Interviewer: The target is a gp53-like domain-containing protein from Enterobacteriaceae.

Target sequence: MSSFASTLNMPGVARFPGGFKLMWVLGNTNSSGAADVVFPTSFDVFGLGAVVIERNPYAWGAGISNTWAIQLSTLTKTGVQAICRADNGSQISAVENAGCIVFVWGK

Starting minibinder: DDDEEISEVVDSVLEKLERAFERSFERLKEQGDEDAEEMVKEIRRVLRAIRETLLAFFSDGAGSVTFDEDTGILRFRRRKRRS

Co-folded model of the target and the binder:
Amino acid sequence: MSSFASTLNMPGVARFPGGFKLMWVLGNTNSSGAADVVFPTSFDVFGLGAVVIERNPYAWGAGISNTWAIQLSTLTKTGVQAICRADNGSQISAVENAGCIVFVWGK
Amino acid sequence: DDDEEISEVVDSVLEKLERAFERSFERLKEQGDEDAEEMVKEIRRVLRAIRETLLAFFSDGAGSVTFDEDTGILRFRRRKRRS
């Protein structure tokens, strides 16, 4: 199995022995700064974990940094919520329409 | 250089992700799930392939990424871009 060509697709799924999956999915935040990410396929048993990374670092303003977090309590067989907040040195606020990549794994 | 710094950030994220994967499957292996051990071996190939995707998303703008293994929080911070 050369296998890498399918991992360049977005969204993508890699399948492993025993029904394990790793998926990667794009997300964008709503007006509350939450990206409700839906997986391209469902886990059969459970989600084990997830990470989120920024997709568009150039969209940040000067002196502002975005931070991303996975809300692990929202991890289900079919989805997970990621949260983006902007920190301008004085206030932390929700960021609408921020783009991310979520990596999620489970069985 | 910026290209080397981006590569170091991406590699750091992948190393932390690999450790999180291994922790996730360690308990399943102790319960006799032999597929969990094989999963760890295969995940390294998949992470290598995903490396190119991460580099493409960061190639024109560098950031630092912090992964807190205890909470599973990945924090990405913008780096000042020249020009």

Designer: All structures and effects on binding here are computed, not measured, and reflect how a prediction model judges the interface.

Interviewer: The first trial changes the binder from V to Y at position 9 and E to V at position 69. What happens?

Designer: The pair comes out far ahead in the prediction and becomes the parent sequence. V9, in the first helix, has no steady contact, whereas Y9 hydrogen-bonds to the backbone of target E54 and rests against P57. Loop position 69 makes no lasting contact either way. The pose shifts, bringing binder T53 against target L8. Tyrosine's reach and hydroxyl are the likelier explanation, though neither mutation is tested alone.

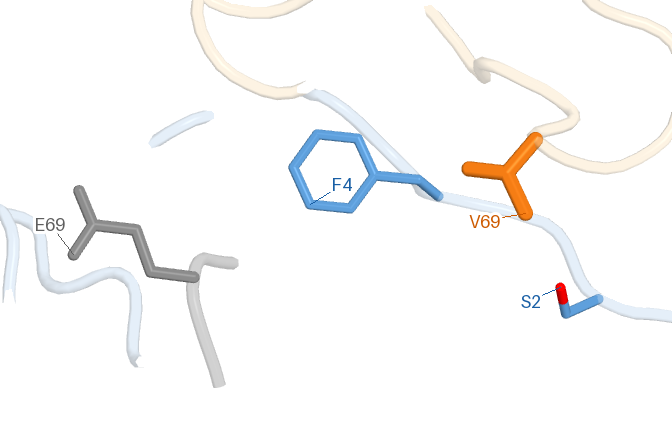
E to V at position 69 near target S2 and F4, with the old side chain gray, the new one orange and target residues blue. In every panel, a dashed line is a polar contact in that particular model; the text goes by what most predictions agree on, which may be fewer bonds.

Interviewer: What about V to I at position 65?

Designer: It ranks about the same, so the parent sequence stays. In this loop, valine only grazes target A5 and T7, while the larger isoleucine meets M10. The binder also moves, and its T53 leaves target L8, so one contact may simply offset another.

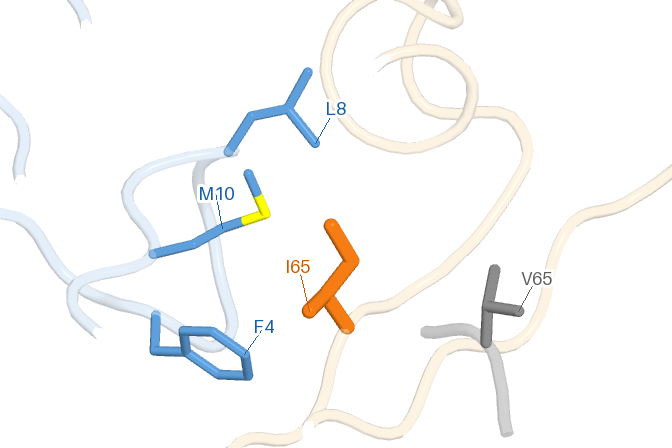
V to I at position 65, with target F4, L8 and M10.

Interviewer: And V to L at position 13, with D to E at position 35?

Designer: That design is far less likely to bind, by the model, and is dropped. In the parent sequence, V13 in the first helix sits against target I53, and D35 in the second against G18 and F20. The variant has no reliable placement, so I cannot describe new contacts. Both mutations lengthen a side chain already touching the target, which suggests crowding, but either could be responsible.

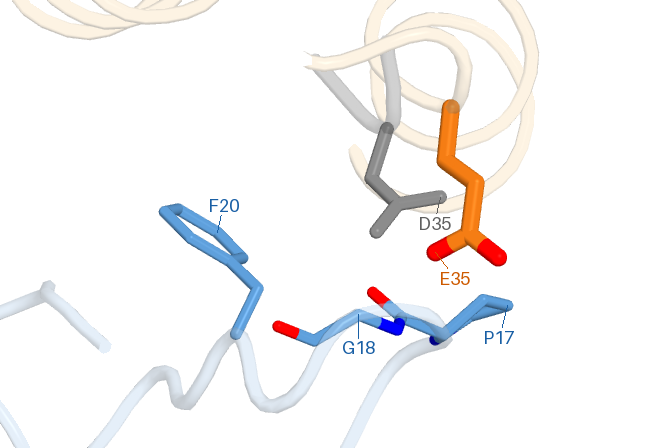
D to E at position 35, with target P17, G18 and F20.

Interviewer: How do D to Y at position 33 and I to W at position 50 fare?

Designer: They come out behind in the prediction and are discarded. Loop residue D33 forms a salt bridge with target K107, which uncharged tyrosine replaces with nothing steady. In the second helix, W50 keeps isoleucine's contact with target F103 and adds L22 and W24. But the pose changes, separating binder F25 from target L48 and binder D35 from G18. The lost charge pair, the added bulk or both may outweigh the new packing.

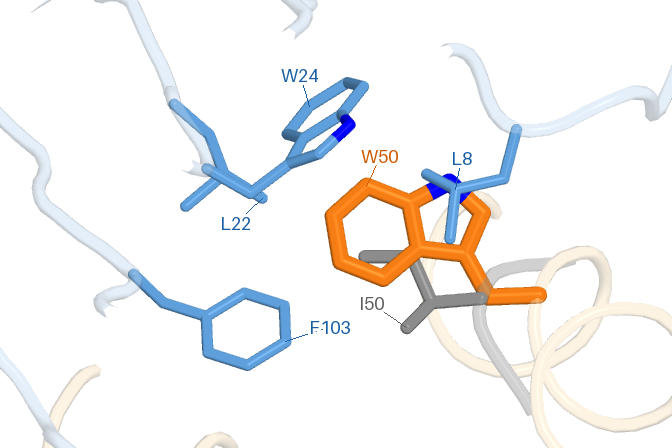
I to W at position 50, with target L8, L22, W24 and F103.

Interviewer: What comes of F to Y at position 25 and D to E at position 70?

Designer: The ranking is essentially unchanged, and neither is kept. F25, in the first helix, lies against target F20, L48 and W105, while Y25 holds no steady contact. Loop position 70 stays unengaged. As the binder shifts, its M39 leaves target F16 and its T53 leaves L8. The contacts do not explain why these losses cost so little.

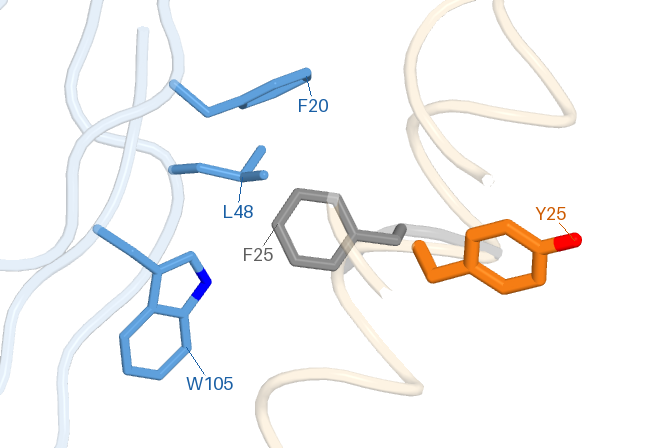
F to Y at position 25, with target F20, L48 and W105.

Interviewer: Take M to A at position 39 and T to I at position 53.

Designer: This ranks better, and both join the parent sequence. They lie in the second helix. M39 touches target F16 and F20, and the small alanine retains F20. Position 53 exchanges threonine's contact with target L8 for isoleucine's with W24, which binder I50 now reaches too. A fully nonpolar side chain plausibly suits that tryptophan, and alanine may let the helix settle, but their contributions cannot be separated.

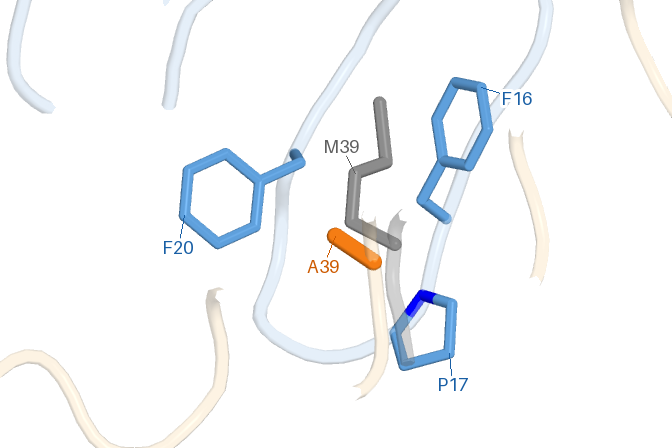
M to A at position 39, with target F16, P17 and F20.

Interviewer: What about E to V at position 5 and V to I at position 69?

Designer: They come out level in the prediction, so the parent sequence stands. E5, in the first helix, only brushes target Y58, and loop residue V69 skims F4 and R15. Neither replacement makes a lasting contact, and binder I6 loses target Y58. These fringe contacts appear to matter little.

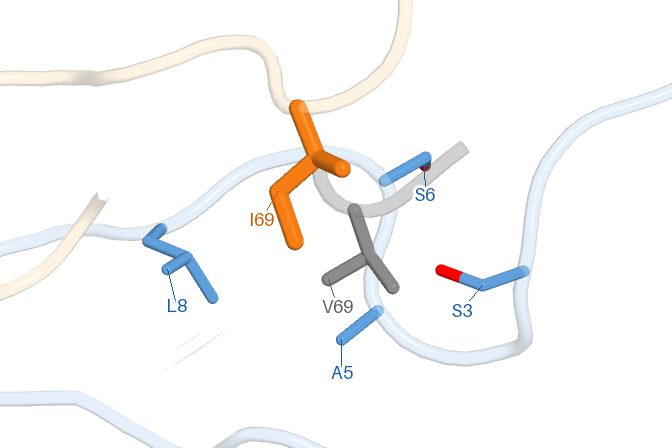
V to I at position 69, with target S3, A5, S6 and L8.

Interviewer: And E to Y at position 42, with T to P at position 66?

Designer: The result is more likely to bind, by the model, and both are carried forward. In the second helix, E42 touches target F16 and P17, while Y42 rests on P17. In the loop, proline gives up threonine's contact with target A5. A longer contact list therefore cannot be the reason. An aromatic ring may suit that nonpolar patch better than a charge, or P66 may stiffen the loop.

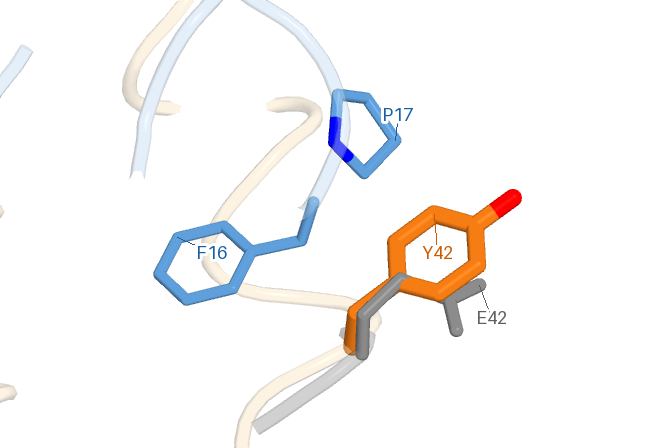
E to Y at position 42, with target F16 and P17.

Interviewer: What happens with F to Q at position 58 and G to V at position 72?

Designer: They rank far worse and are rejected. F58, in the second helix, leans on target R55 and P57, which glutamine hardly reaches. Loop position 72 has no stable contact before or after. The pose moves, and binder I50 loses target W24. I suspect the missing ring, whose flat face suits proline and arginine, though valine could also strain the loop.

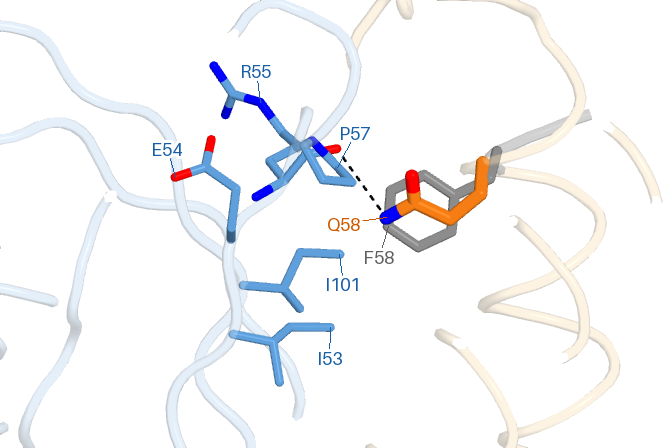
F to Q at position 58, with target I53, E54, R55, P57 and I101.

Interviewer: And F to S at position 58, alone?

Designer: It falls far behind in the prediction and is not kept. Serine keeps neither of phenylalanine's contacts, with target R55 and P57. The binder shifts, parting its A39 from target F16, its I50 from W24 and its F57 from I101. This mutation isolates position 58, and suggests that the ring steadies the whole second helix on the target.

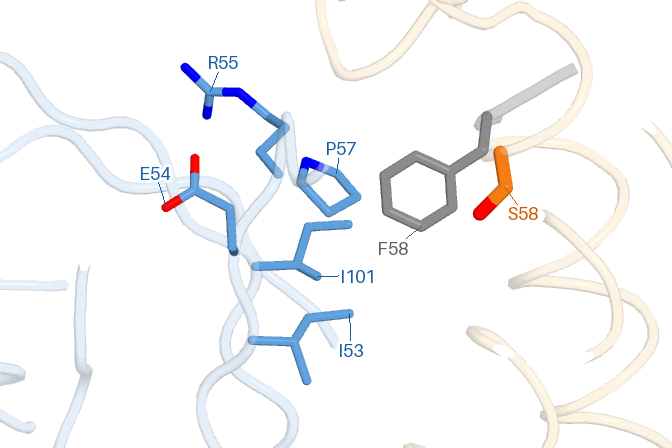
F to S at position 58, with target I53, E54, R55, P57 and I101.

Interviewer: How does A to Q at position 36 do?

Designer: It is less likely to bind, by the model, so alanine stays. This second-helix position goes from grazing target F20 to packing against it. The pose adjusts: binder S24 gains packing with target W105, but binder F25 loses W105 and binder L28 loses target F46. The longer, polar side chain may push the neighboring helix out of place.

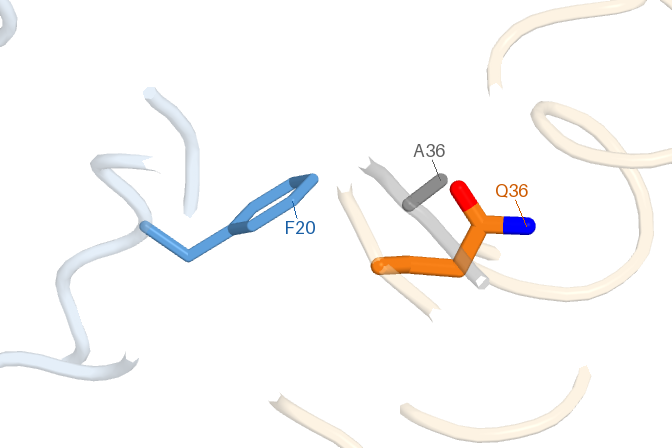
A to Q at position 36, with target F20.

Interviewer: What about G to E at position 72?

Designer: It ranks on a par with the parent sequence, which is retained. Neither residue engages the target steadily, although a shift brings binder F57 onto target L8. This loop position evidently does not require glycine, which points further toward F58 as the cause when both positions change together.

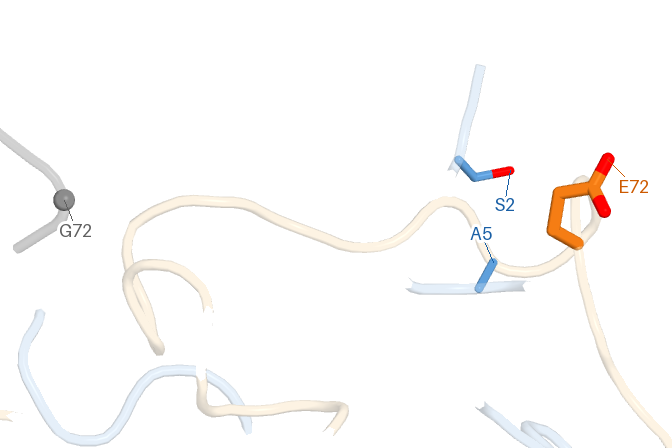
G to E at position 72, with target S2 and A5.

Interviewer: Consider E to K at position 38 and R to W at position 75.

Designer: The prediction shows no real difference, and neither is adopted. E38, in the second helix, rests against target P17, which lysine only skims. Loop residue R75 has no steady partner, whereas tryptophan reaches target F4. Meanwhile binder F58 loses target P57, so the gain and the losses may cancel.

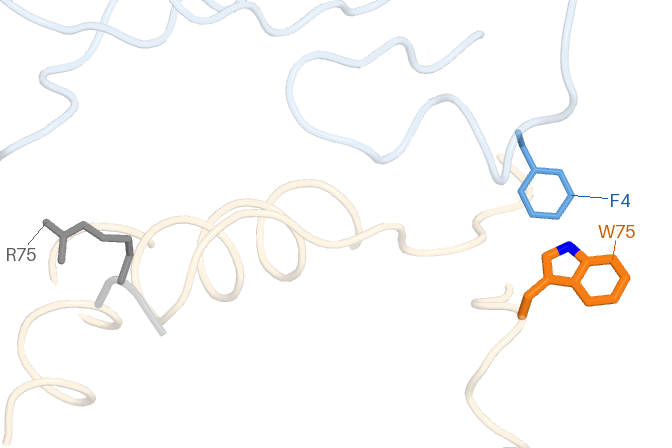
R to W at position 75, with target F4.

Interviewer: And Y to M at position 9, with P to V at position 66?

Designer: The pair ranks worse, leaving the parent sequence intact. Methionine meets target W60 but gives up tyrosine's packing on P57 and its hydrogen bond to the E54 backbone. V66 brushes target S6 and T7, where proline has no lasting contact. Binder I53, V69 and D70 gain target M10, F4 and S3, respectively. Those additions apparently cannot replace Y9's interactions, though losing proline may also count.

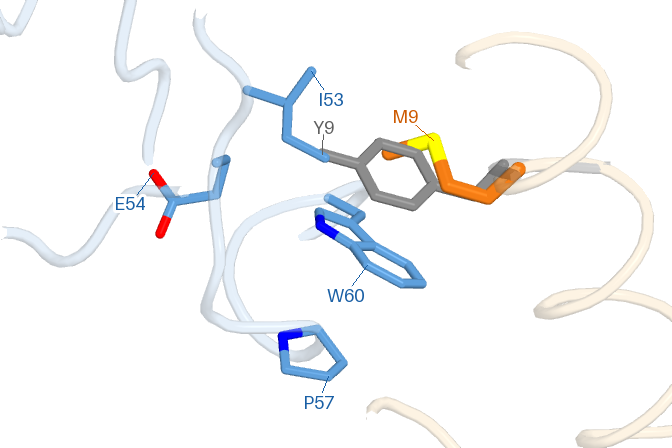
Y to M at position 9, with target I53, E54, P57 and W60.

Interviewer: What does F to L at position 21 do?

Designer: It comes out ahead in the prediction and enters the parent sequence. Leucine, in the first helix, touches the same target residues as phenylalanine, L22 and W105, but the binder resettles. Its L17 trades target V51 for L22, its S24 packs against W105, and its A36 meets F20. Binder F25 and L28 lose target W105 and F46, respectively. The smaller hydrophobic side chain probably lets the helices seat more comfortably.

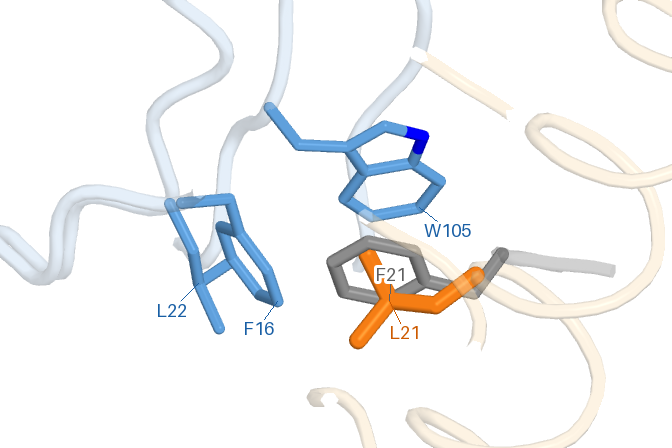
F to L at position 21, with target F16, L22 and W105.

Interviewer: How about F to G at position 58 and F to W at position 67?

Designer: That variant is much less likely to bind, by the model, and is set aside. Glycine loses F58's contacts with target R55, P57 and I101. Loop residue F67 sits against target L8, while tryptophan merely grazes L26, and the pose shifts. Serine alone at 58 gives a similarly large setback, so losing that ring could suffice, leaving W67's effect uncertain.

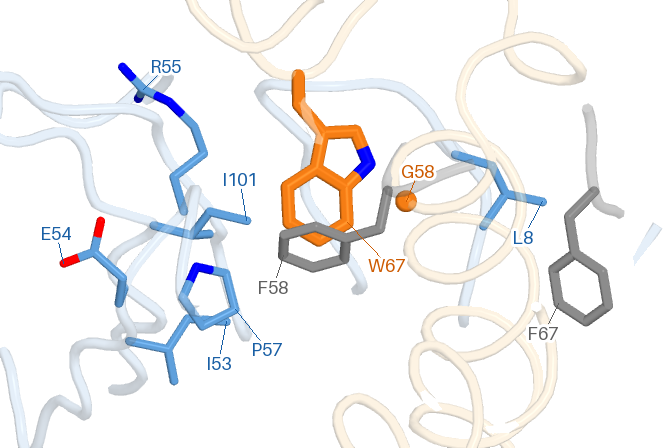
F to G at position 58 and F to W at position 67, with target L8, I53, E54, R55, P57 and I101.

Interviewer: Which design is best overall?

Designer: The one carrying Y9, L21, A39, Y42, I53, P66 and V69. It ranks far better than the start, with a confidently predicted interface.

Final sequence: DDDEEISEYVDSVLEKLERALERSFERLKEQGDEDAEEAVKYIRRVLRAIREILLAFFSDGAGSVPFDVDTGILRFRRRKRRS

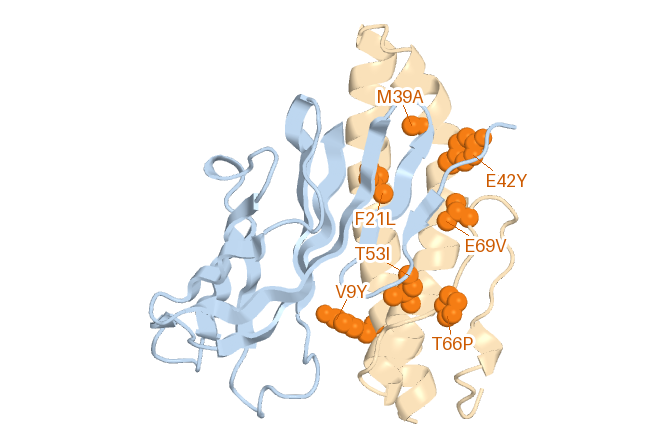
The final complex, target pale blue and binder pale orange, with side chains that differ from the start as orange spheres.

Interviewer: What does this target want from a binder?

Designer: The predictions favor two helices covering its nonpolar strands, with aromatic residues beside its loops. The clearest preference is binder F58 against target R55, P57 and I101. Nearby, they favor Y9, hydrogen-bonded to the backbone of target E54, and farther along Y42 against target P17, though both arrive with other mutations.

Between these, they favor moderate hydrophobic side chains: binder V13, L17 and L21 over target I53, F103, L22 and W105, and binder I50 and I53 against target W24. Small alanines at 36 and 39 fit beside target F20 and F16. At the edge, acidic D33 and D35 pair with target K107.

The predictions argue against small or polar residues at 58, glutamine at 36 and, more tentatively, added bulk at 13, 35 or 50 or losing the charge at 33. Extra contacts alone do not earn a better ranking, particularly from the binder's loops.